# Designing a nanobody against a PqqD family protein

A tyrosine, with its broad ring and polar hydroxyl, sits on a strand of the target, a PqqD family protein from Bdellovibrionales bacterium. The site around it spans strands, loops and helices.

Target sequence (possibly one domain of the protein): MWKQHKDVVTQENKEGAFLLHMQTGVYFGLDEVGKIIWSQLKNSCNTKDIYEFIASSYNIPIHQAKSDTLEFIQHLQENELIVEEL

Starting nanobody: QVQLQESGGGLVQAGDSLRLSCAASGRTISNFVMGWFRQAPGKEREFVAASGLPTFYADSVKGRFTISRNNAKNTVYLQMNSLKPEDTAVYYCVAGEFVPTPFGISFDPFRYWGQGTQVTVSS

Co-folded model of the target and the binder:
Amino acid sequence: MWKQHKDVVTQENKEGAFLLHMQTGVYFGLDEVGKIIWSQLKNSCNTKDIYEFIASSYNIPIHQAKSDTLEFIQHLQENELIVEEL
Amino acid sequence: QVQLQESGGGLVQAGDSLRLSCAASGRTISNFVMGWFRQAPGKEREFVAASGLPTFYADSVKGRFTISRNNAKNTVYLQMNSLKPEDTAVYYCVAGEFVPTPFGISFDPFRYWGQGTQVTVSS
Repeated sequence: MWKQHKDVVTQENKEGAFLLHMQTGVYFGLDEVGKIIWSQLKNSCNTKDIYEFIASSYNIPIHQAKSDTLEFIQHLQENELIVEEL
Repeated sequence: QVQLQESGGGLVQAGDSLRLSCAASGRTISNFVMGWFRQAPGKEREFVAASGLPTFYADSVKGRFTISRNNAKNTVYLQMNSLKPEDTAVYYCVAGEFVPTPFGISFDPFRYWGQGTQVTVSS
């Protein structure tokens, strides 16, 4: 289960979102899909639910959605933008 | 590698303005997120402003400070208006590179830090 880090500030617009980790200074730009995933992480969410949602919502092969989501989650985790719960 | 050198700090009175400059060398800043952090005596460092695709400001400085850049001069600026004693701090210029990622573009953690410039605001 993954959840947004408490020290990350989010600014949204019509094209996506921008994240700033106030402690580390990481600045992260999200497109429309990234913004949607980020909003799911306001509440704890597991990686499988994320990529199944993406595959269904955008009609893409589940293996492609899984690969992209895993890479995205890895980037968020490595930059301390999300924390693991449970 | 990027080297950052701040300038323009000093002693001013409350209500005054100052403009900080940050000269970058080693690489061009056109593909970097540039920003400013500050650290007051006895406190943790805090975010001030970042210039990217949008610009972010800390709530405490919004409306008073403006970050800008001149890519041709490889320089970023912090215009500080209506200065308060609470703005007294060492100000650090910071930089982070673009990193492509699915569903967005991340910027690396602010890897490059300048040496800092002192701003002191007296009442």

All structures and effects on binding below are presumably reasonable estimates from a structure prediction model, and none was measured. Nanobody residues are numbered sequentially, without an antibody numbering scheme, and CDR1 to CDR3 are its binding loops. Every mutation was made in the nanobody, and each step was compared with the current lead, the best design up to then. The starting design had no reliable docked position.

## Step 1

Ile29Phe in CDR1, with Pro100Glu, Asp108Ser and Phe110Tyr in CDR3, left predicted binding about the same. Neither design docked reliably, so no contacts could be compared. The starting design remained the current lead.

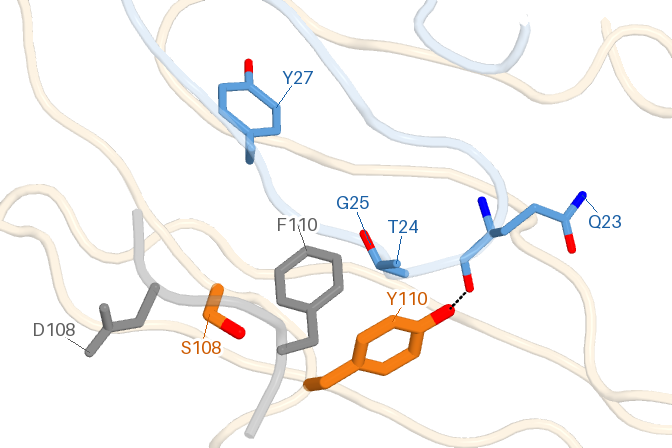
Phe110Tyr and Asp108Ser near target Gln23, Thr24, Gly25 and Tyr27, with old side chains gray, new ones orange and target residues blue. The close-ups each come from a single predicted structure, whose polar contacts are dashed; some don't hold up in repeat predictions, and the text doesn't count them.

## Step 2

With Phe103Val and Gly104Glu in CDR3, the nanobody was predicted to bind more weakly. It gave up an aromatic ring and a flexible glycine, but without a settled pose neither could be blamed. Both mutations were dropped.

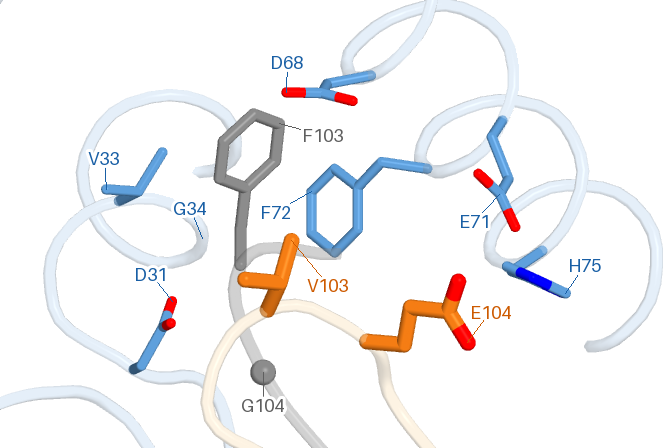
Phe103Val and Gly104Glu with target Asp31, Val33, Asp68 and Phe72.

## Step 3

Val99Leu and Phe110Leu, both in CDR3, made little difference to predicted binding. Both positions stayed hydrophobic, the docking stayed uncertain, and the current lead stood.

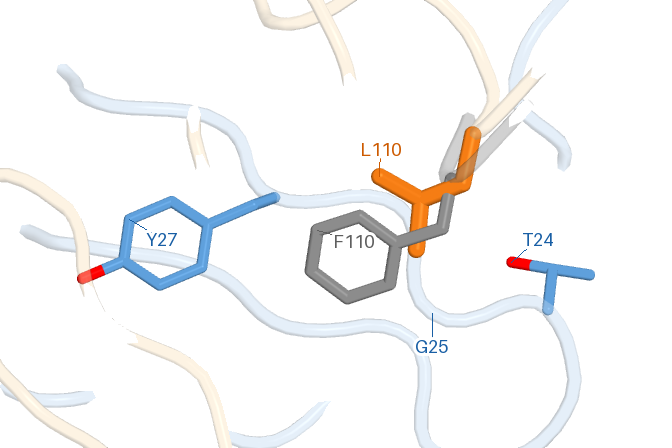
Phe110Leu with target Thr24, Gly25 and Tyr27.

## Step 4

Gly52Asn in CDR2 and Ile105Met in CDR3 brought no clear predicted gain or loss. A small polar group and a more flexible hydrophobic chain left the interface undefined, and neither was kept.

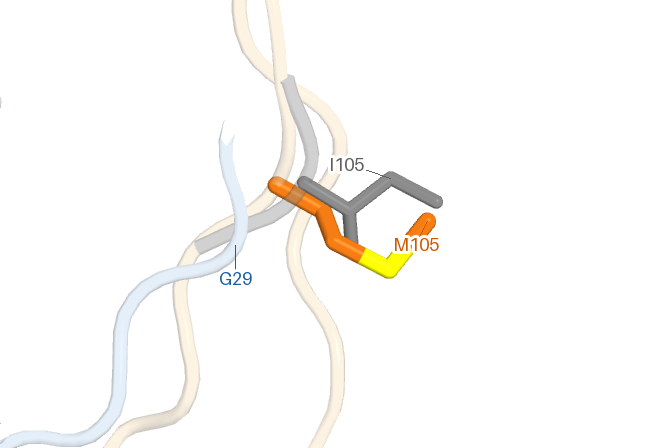
Ile105Met beside target Gly29.

## Step 5

Leu53Phe and Phe56Leu in CDR2, with Val99Pro and Gly104Arg in CDR3, gave a predicted loss. Adding proline and removing glycine can both restrict a loop, though no trustworthy contacts were available to test that idea. The set was discarded.

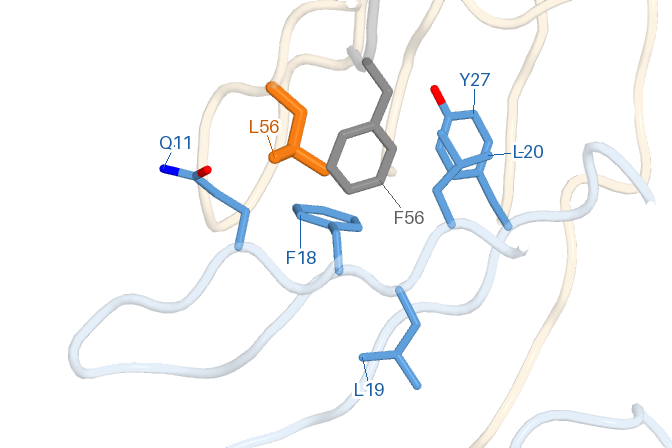
Phe56Leu with target Gln11, Phe18, Leu20 and Tyr27.

## Step 6

After Leu53Tyr in CDR2 and Phe103Asn in CDR3, predicted binding was weaker. Both mutations added polar groups, but the pose was too uncertain to explain the result. The current lead was unchanged.

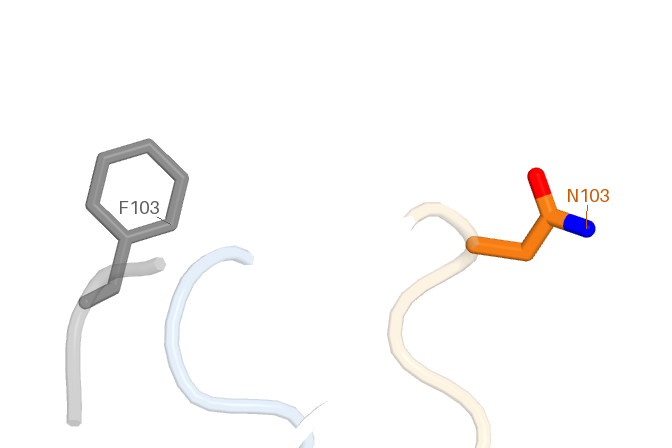
Phe103Asn, with the old nanobody laid onto the new pose and no target residue close enough to draw.

## Step 7

Phe56Val in CDR2 and Phe103Ile in CDR3 weakened predicted binding and were rejected. Branched aliphatic chains replaced flat rings, so hydrophobicity alone may not have been enough, although docking was again unresolved.

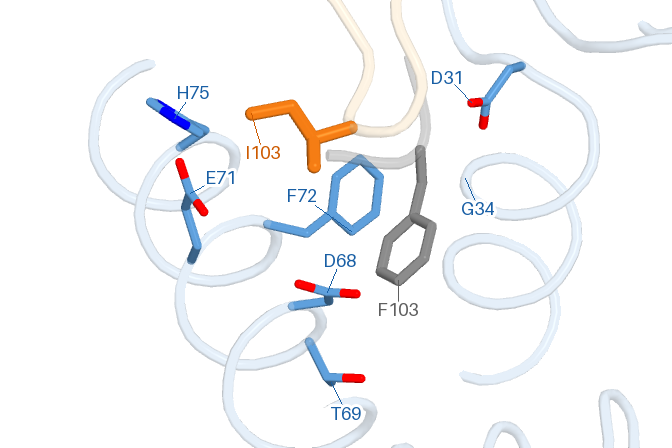
Phe103Ile with target Asp31, Gly34, Asp68 and Phe72.

## Step 8

With Ile105Thr and Ser106Leu in CDR3, the nanobody was predicted to bind more tightly, and this design became the current lead. A credible pose appeared for the first time. Thr105 formed a backbone-to-backbone hydrogen bond with target Gly29, as paired strands do, while Leu106 rested against target Phe28 and Asn79.

Leucine offers a phenyl ring a nonpolar surface that serine cannot, which plausibly helped anchor the loop. The contributions of the two mutations could not be separated.

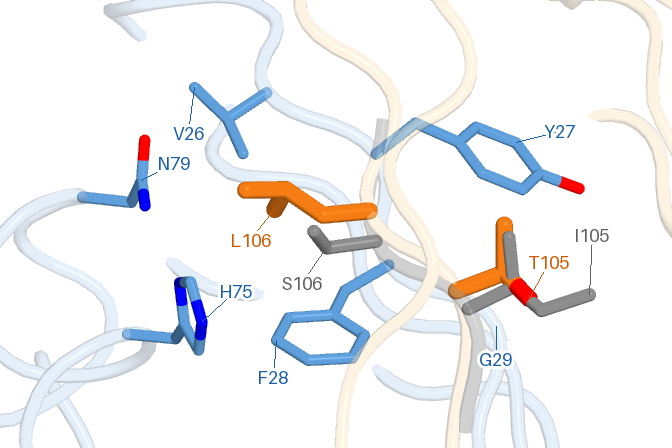
Ser106Leu and Ile105Thr with target Tyr27, Phe28, Gly29 and Asn79.

## Step 9

Pro54Thr in CDR2, with Thr101Met, Gly104Asp and Leu106Phe in CDR3, produced a predicted loss and was set aside. The pose became unreliable again. Pro54 had lain against target Gln11 and Phe18, Thr101 against Phe28 and His75, and Leu106 against Phe28 and Asn79, while Gly104 had skimmed target residues 28 to 31. Larger side chains may have crowded Phe28, or the new aspartate may have been repelled by target Asp31.

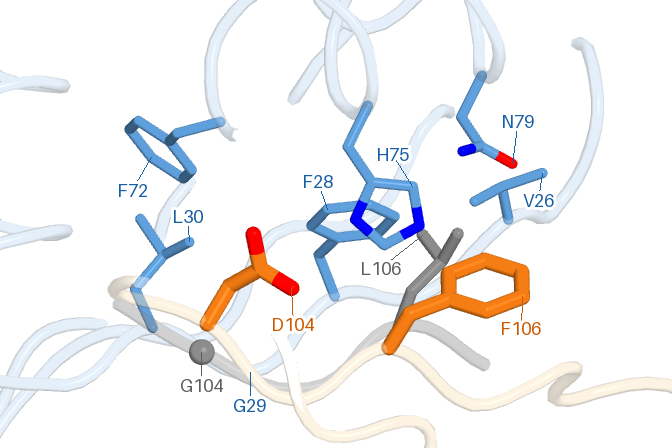
Leu106Phe and Gly104Asp with target Phe28, Gly29, Leu30 and Asn79.

## Step 10

Leu53Phe and Pro54Val in CDR2 gave a large predicted gain, and both entered the current lead. The two positions kept their backbone hydrogen bonds to target Tyr27. Phe53 added packing against target Phe18, and Val54 covered target Gln11 and Phe18 as proline had. Nanobody Ala50 lost contact with Tyr27.

The new ring contact and a backbone freed from proline may both have helped. Leu53Phe had also been in the weaker design of step 5, a reminder that a group's result says little about any one member.

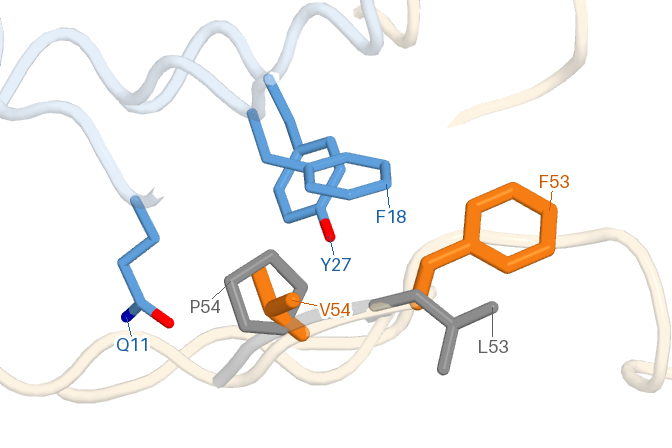
Pro54Val and Leu53Phe with target Gln11, Phe18 and Tyr27.

## Step 11

Val33Trp in CDR1, with Leu106Met, Phe107Ser and Pro109Phe in CDR3, made predicted binding much weaker, and none was retained. No dependable pose remained. Nanobody Val33 and Phe107 had both pressed on target Tyr27, with Phe107 also bonded to its backbone. Leu106 had met target Phe28, and Pro109 had met Gly25 and Val26. Enlarging one partner of Tyr27 while shrinking another probably spoiled the fit around it.

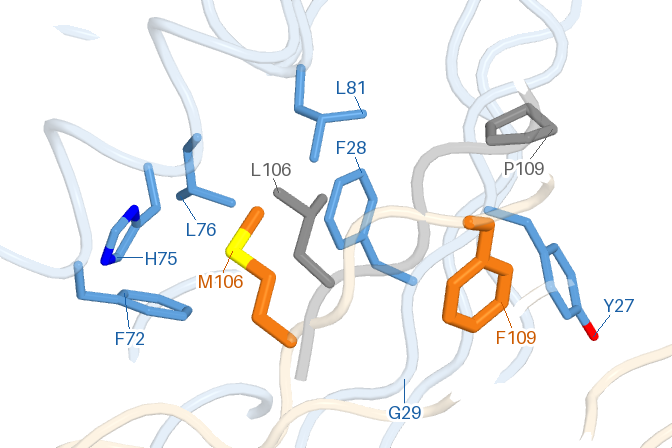
Leu106Met and Pro109Phe with target Tyr27, Phe28, Phe72 and His75.

## Step 12

With Gly52Arg and Phe56Tyr in CDR2, the design was predicted to bind far more weakly and was discarded. Its docking became uncertain. Gly52 had just grazed target Tyr27, perhaps leaving little room for arginine. Phe56 had nestled among target Val9, Gln11, Phe18, Leu19, Leu20 and Tyr27, a largely nonpolar patch where an added hydroxyl could be costly to bury.

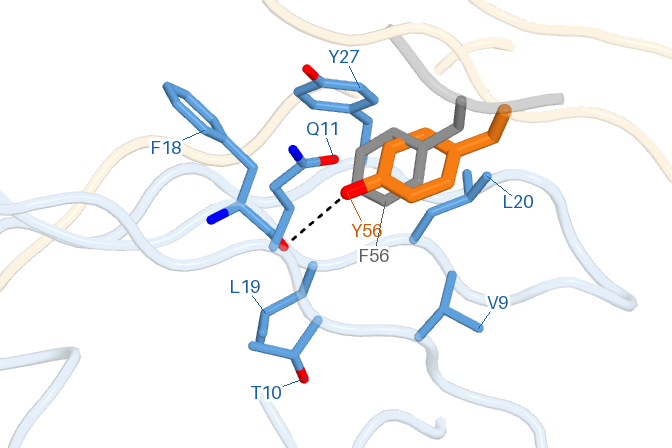
Phe56Tyr with target Val9, Gln11, Phe18, Leu19, Leu20 and Tyr27.

## Step 13

Val33Phe in CDR1, with Phe103Tyr, Phe107Tyr and Pro109Ile in CDR3, caused a large predicted loss, so the current lead stayed. Nanobody residues 33 and 107 still touched target Tyr27. Tyr103 kept the backbone bond to target Asp31 and the packing on target Val33, Ile37, Asp68 and Phe72, and added Gly34.

Ile109 no longer reached target Val26. In CDR2, Thr55 lost its hydrogen bond to target Gln11, and Phe56 lost contact with Leu19. These modest shifts did not fully explain so large a drop.

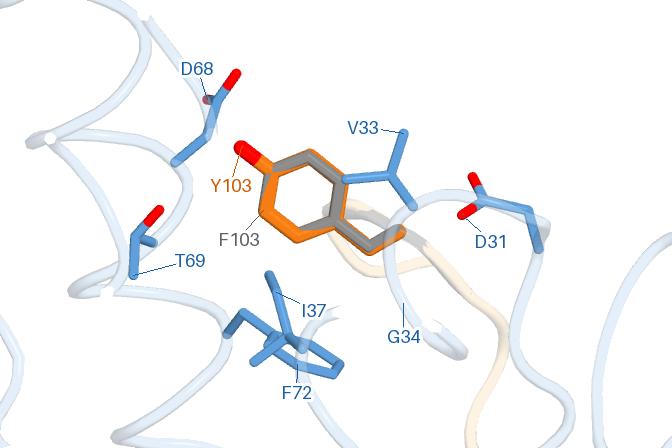
Phe103Tyr with target Asp31, Val33, Gly34, Ile37, Asp68 and Phe72.

## Step 14

Predicted binding was much weaker with Gly52Ile in CDR2 and Phe103Met in CDR3, and the pair was rejected. The model no longer placed the nanobody reliably. Isoleucine may have crowded target Tyr27, and flexible methionine may have filled the helical pocket by target Ile37 and Phe72 less well than a rigid ring.

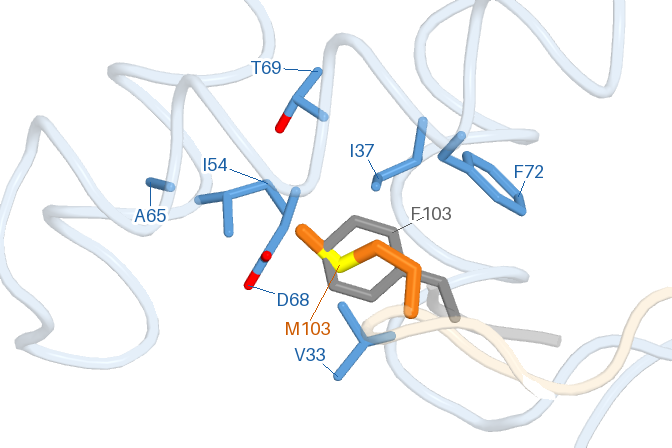
Phe103Met with target Val33, Ile37, Asp68 and Phe72.

## Step 15

Phe103Gly and Thr105Arg in CDR3 led to a predicted loss and were not kept. The backbone bonds to target Asp31 and Gly29 survived, and Arg105 also leaned on Gly29, but glycine left the helical pocket empty. Nanobody Thr101, Pro102 and Leu106 lost contact with target Phe28, Asp68 and Asn79, respectively. New CDR2 contacts with target Asn13 and Glu15 apparently did not compensate.

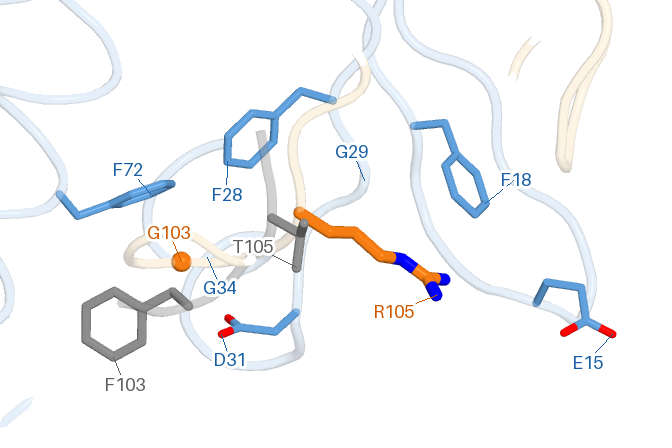
Phe103Gly and Thr105Arg with target Phe28, Gly29, Asp31 and Phe72.

## Step 16

Gly96Gln, Phe98Tyr, Phe107Trp and Phe110Glu, all in CDR3, strengthened predicted binding and were carried into the current lead. Trp107 preserved the backbone bond and packing with target Tyr27, now with a broader ring. Gln96 brushed target Gly25 and Tyr27, residue 98 still had no lasting contact, and Glu110 gave up phenylalanine's contact with target Thr24.

In the nanobody framework, Phe37 moved from target Gly25 to Thr24, and Phe47 from Met22 to Gly25. Ala50 regained Tyr27, while Pro109 loosened from Val26. A snugger fit around Tyr27 was a plausible cause, but no mutation was tested alone.

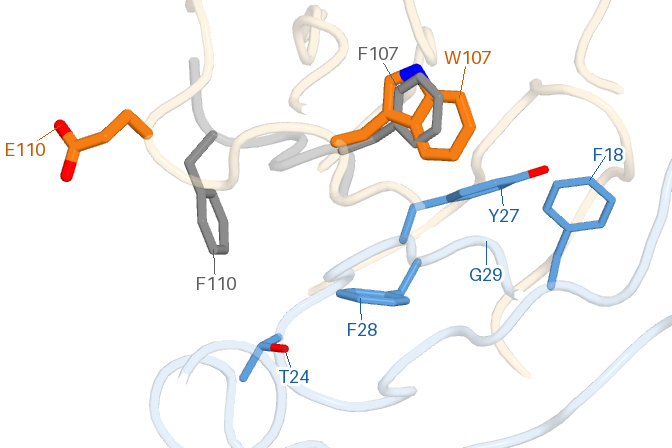
Phe107Trp and Phe110Glu with target Phe18, Thr24, Tyr27 and Phe28.

## Step 17

Phe103Leu and Pro109Glu in CDR3 brought a steep predicted loss and were dropped. Leu103 still touched target Asp68 and Phe72, but lost target Val33, Ile37 and the backbone bond to Asp31, suggesting a poorly filled pocket. Glu109 lacked even proline's light contact with target Val26 and Asn79. The framework contacts shifted back, and nanobody Phe53 let go of target Asn13 and Glu15.

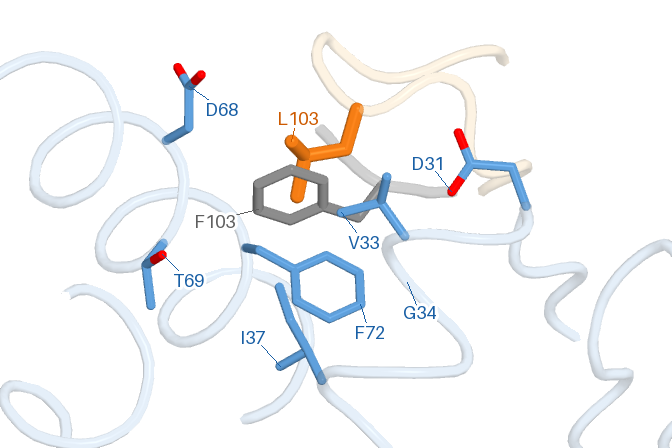
Phe103Leu with target Asp31, Val33, Ile37, Asp68 and Phe72.

## Step 18

With Val33Tyr in CDR1, Asp59Ile in CDR2, and Pro102Phe and Phe103Leu in CDR3, the nanobody was predicted to bind much more weakly, and the current lead stood. The pose was no longer dependable. Nanobody Val33 had contacted target Tyr27, Asp59 had grazed Met22, and Pro102 had rested on Asp68 and Glu71. Removing that proline along with the neighboring ring may have unseated the loop from the helices.

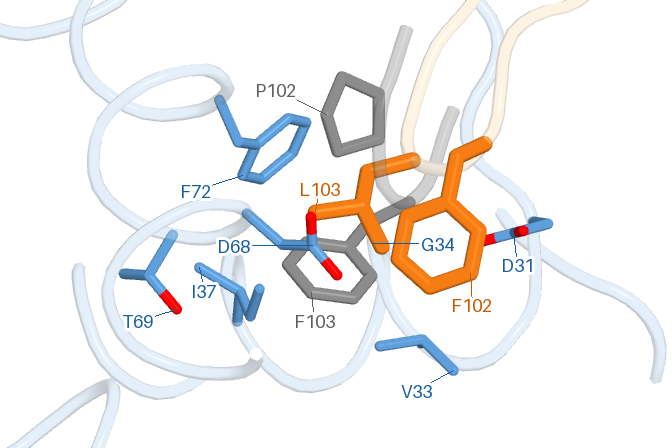
Phe103Leu and Pro102Phe with target Asp31, Val33, Ile37, Asp68 and Phe72.

## What the target wants

The best design came from step 16 and combined the mutations of steps 8, 10 and 16. It had a confidently modelled interface and was predicted to bind far more tightly than the starting nanobody.

Final sequence: QVQLQESGGGLVQAGDSLRLSCAASGRTISNFVMGWFRQAPGKEREFVAASGFVTFYADSVKGRFTISRNNAKNTVYLQMNSLKPEDTAVYYCVAQEYVPTPFGTLWDPERYWGQGTQVTVSS

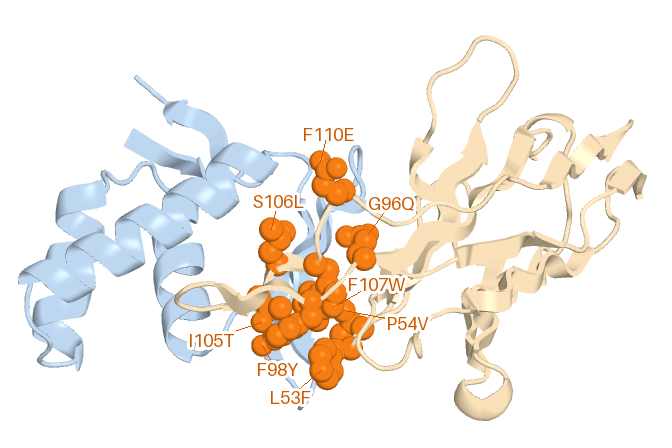
The whole final complex, with the target pale blue, the nanobody pale orange and side chains that differ from the start as orange spheres.

The predictions favor a CDR3 that runs along the target backbone, with nanobody residues 103, 105 and 107 hydrogen-bonded to target Asp31, Gly29 and Tyr27. On that scaffold they favor Phe103 in the helical pocket, Thr105, an aliphatic Leu106 against target Phe28, and a large aromatic such as Trp107 against Tyr27. Nanobody Arg111 adds hydrogen bonds to the backbone of target Thr24 and Gly25.

In CDR2, they favor Phe53 and a compact, nonpolar Val54 against target Phe18, with Phe56 in the hydrophobic patch on the strands.

The predictions argue against replacing nanobody Phe103, Phe56 or Pro109, adding charge at Gly104, or putting bulky residues at nanobody Val33 or Gly52, although asparagine at 52 was tolerated before a pose emerged. Because every step changed several residues, these preferences are inferences from recurring patterns and modelled contacts.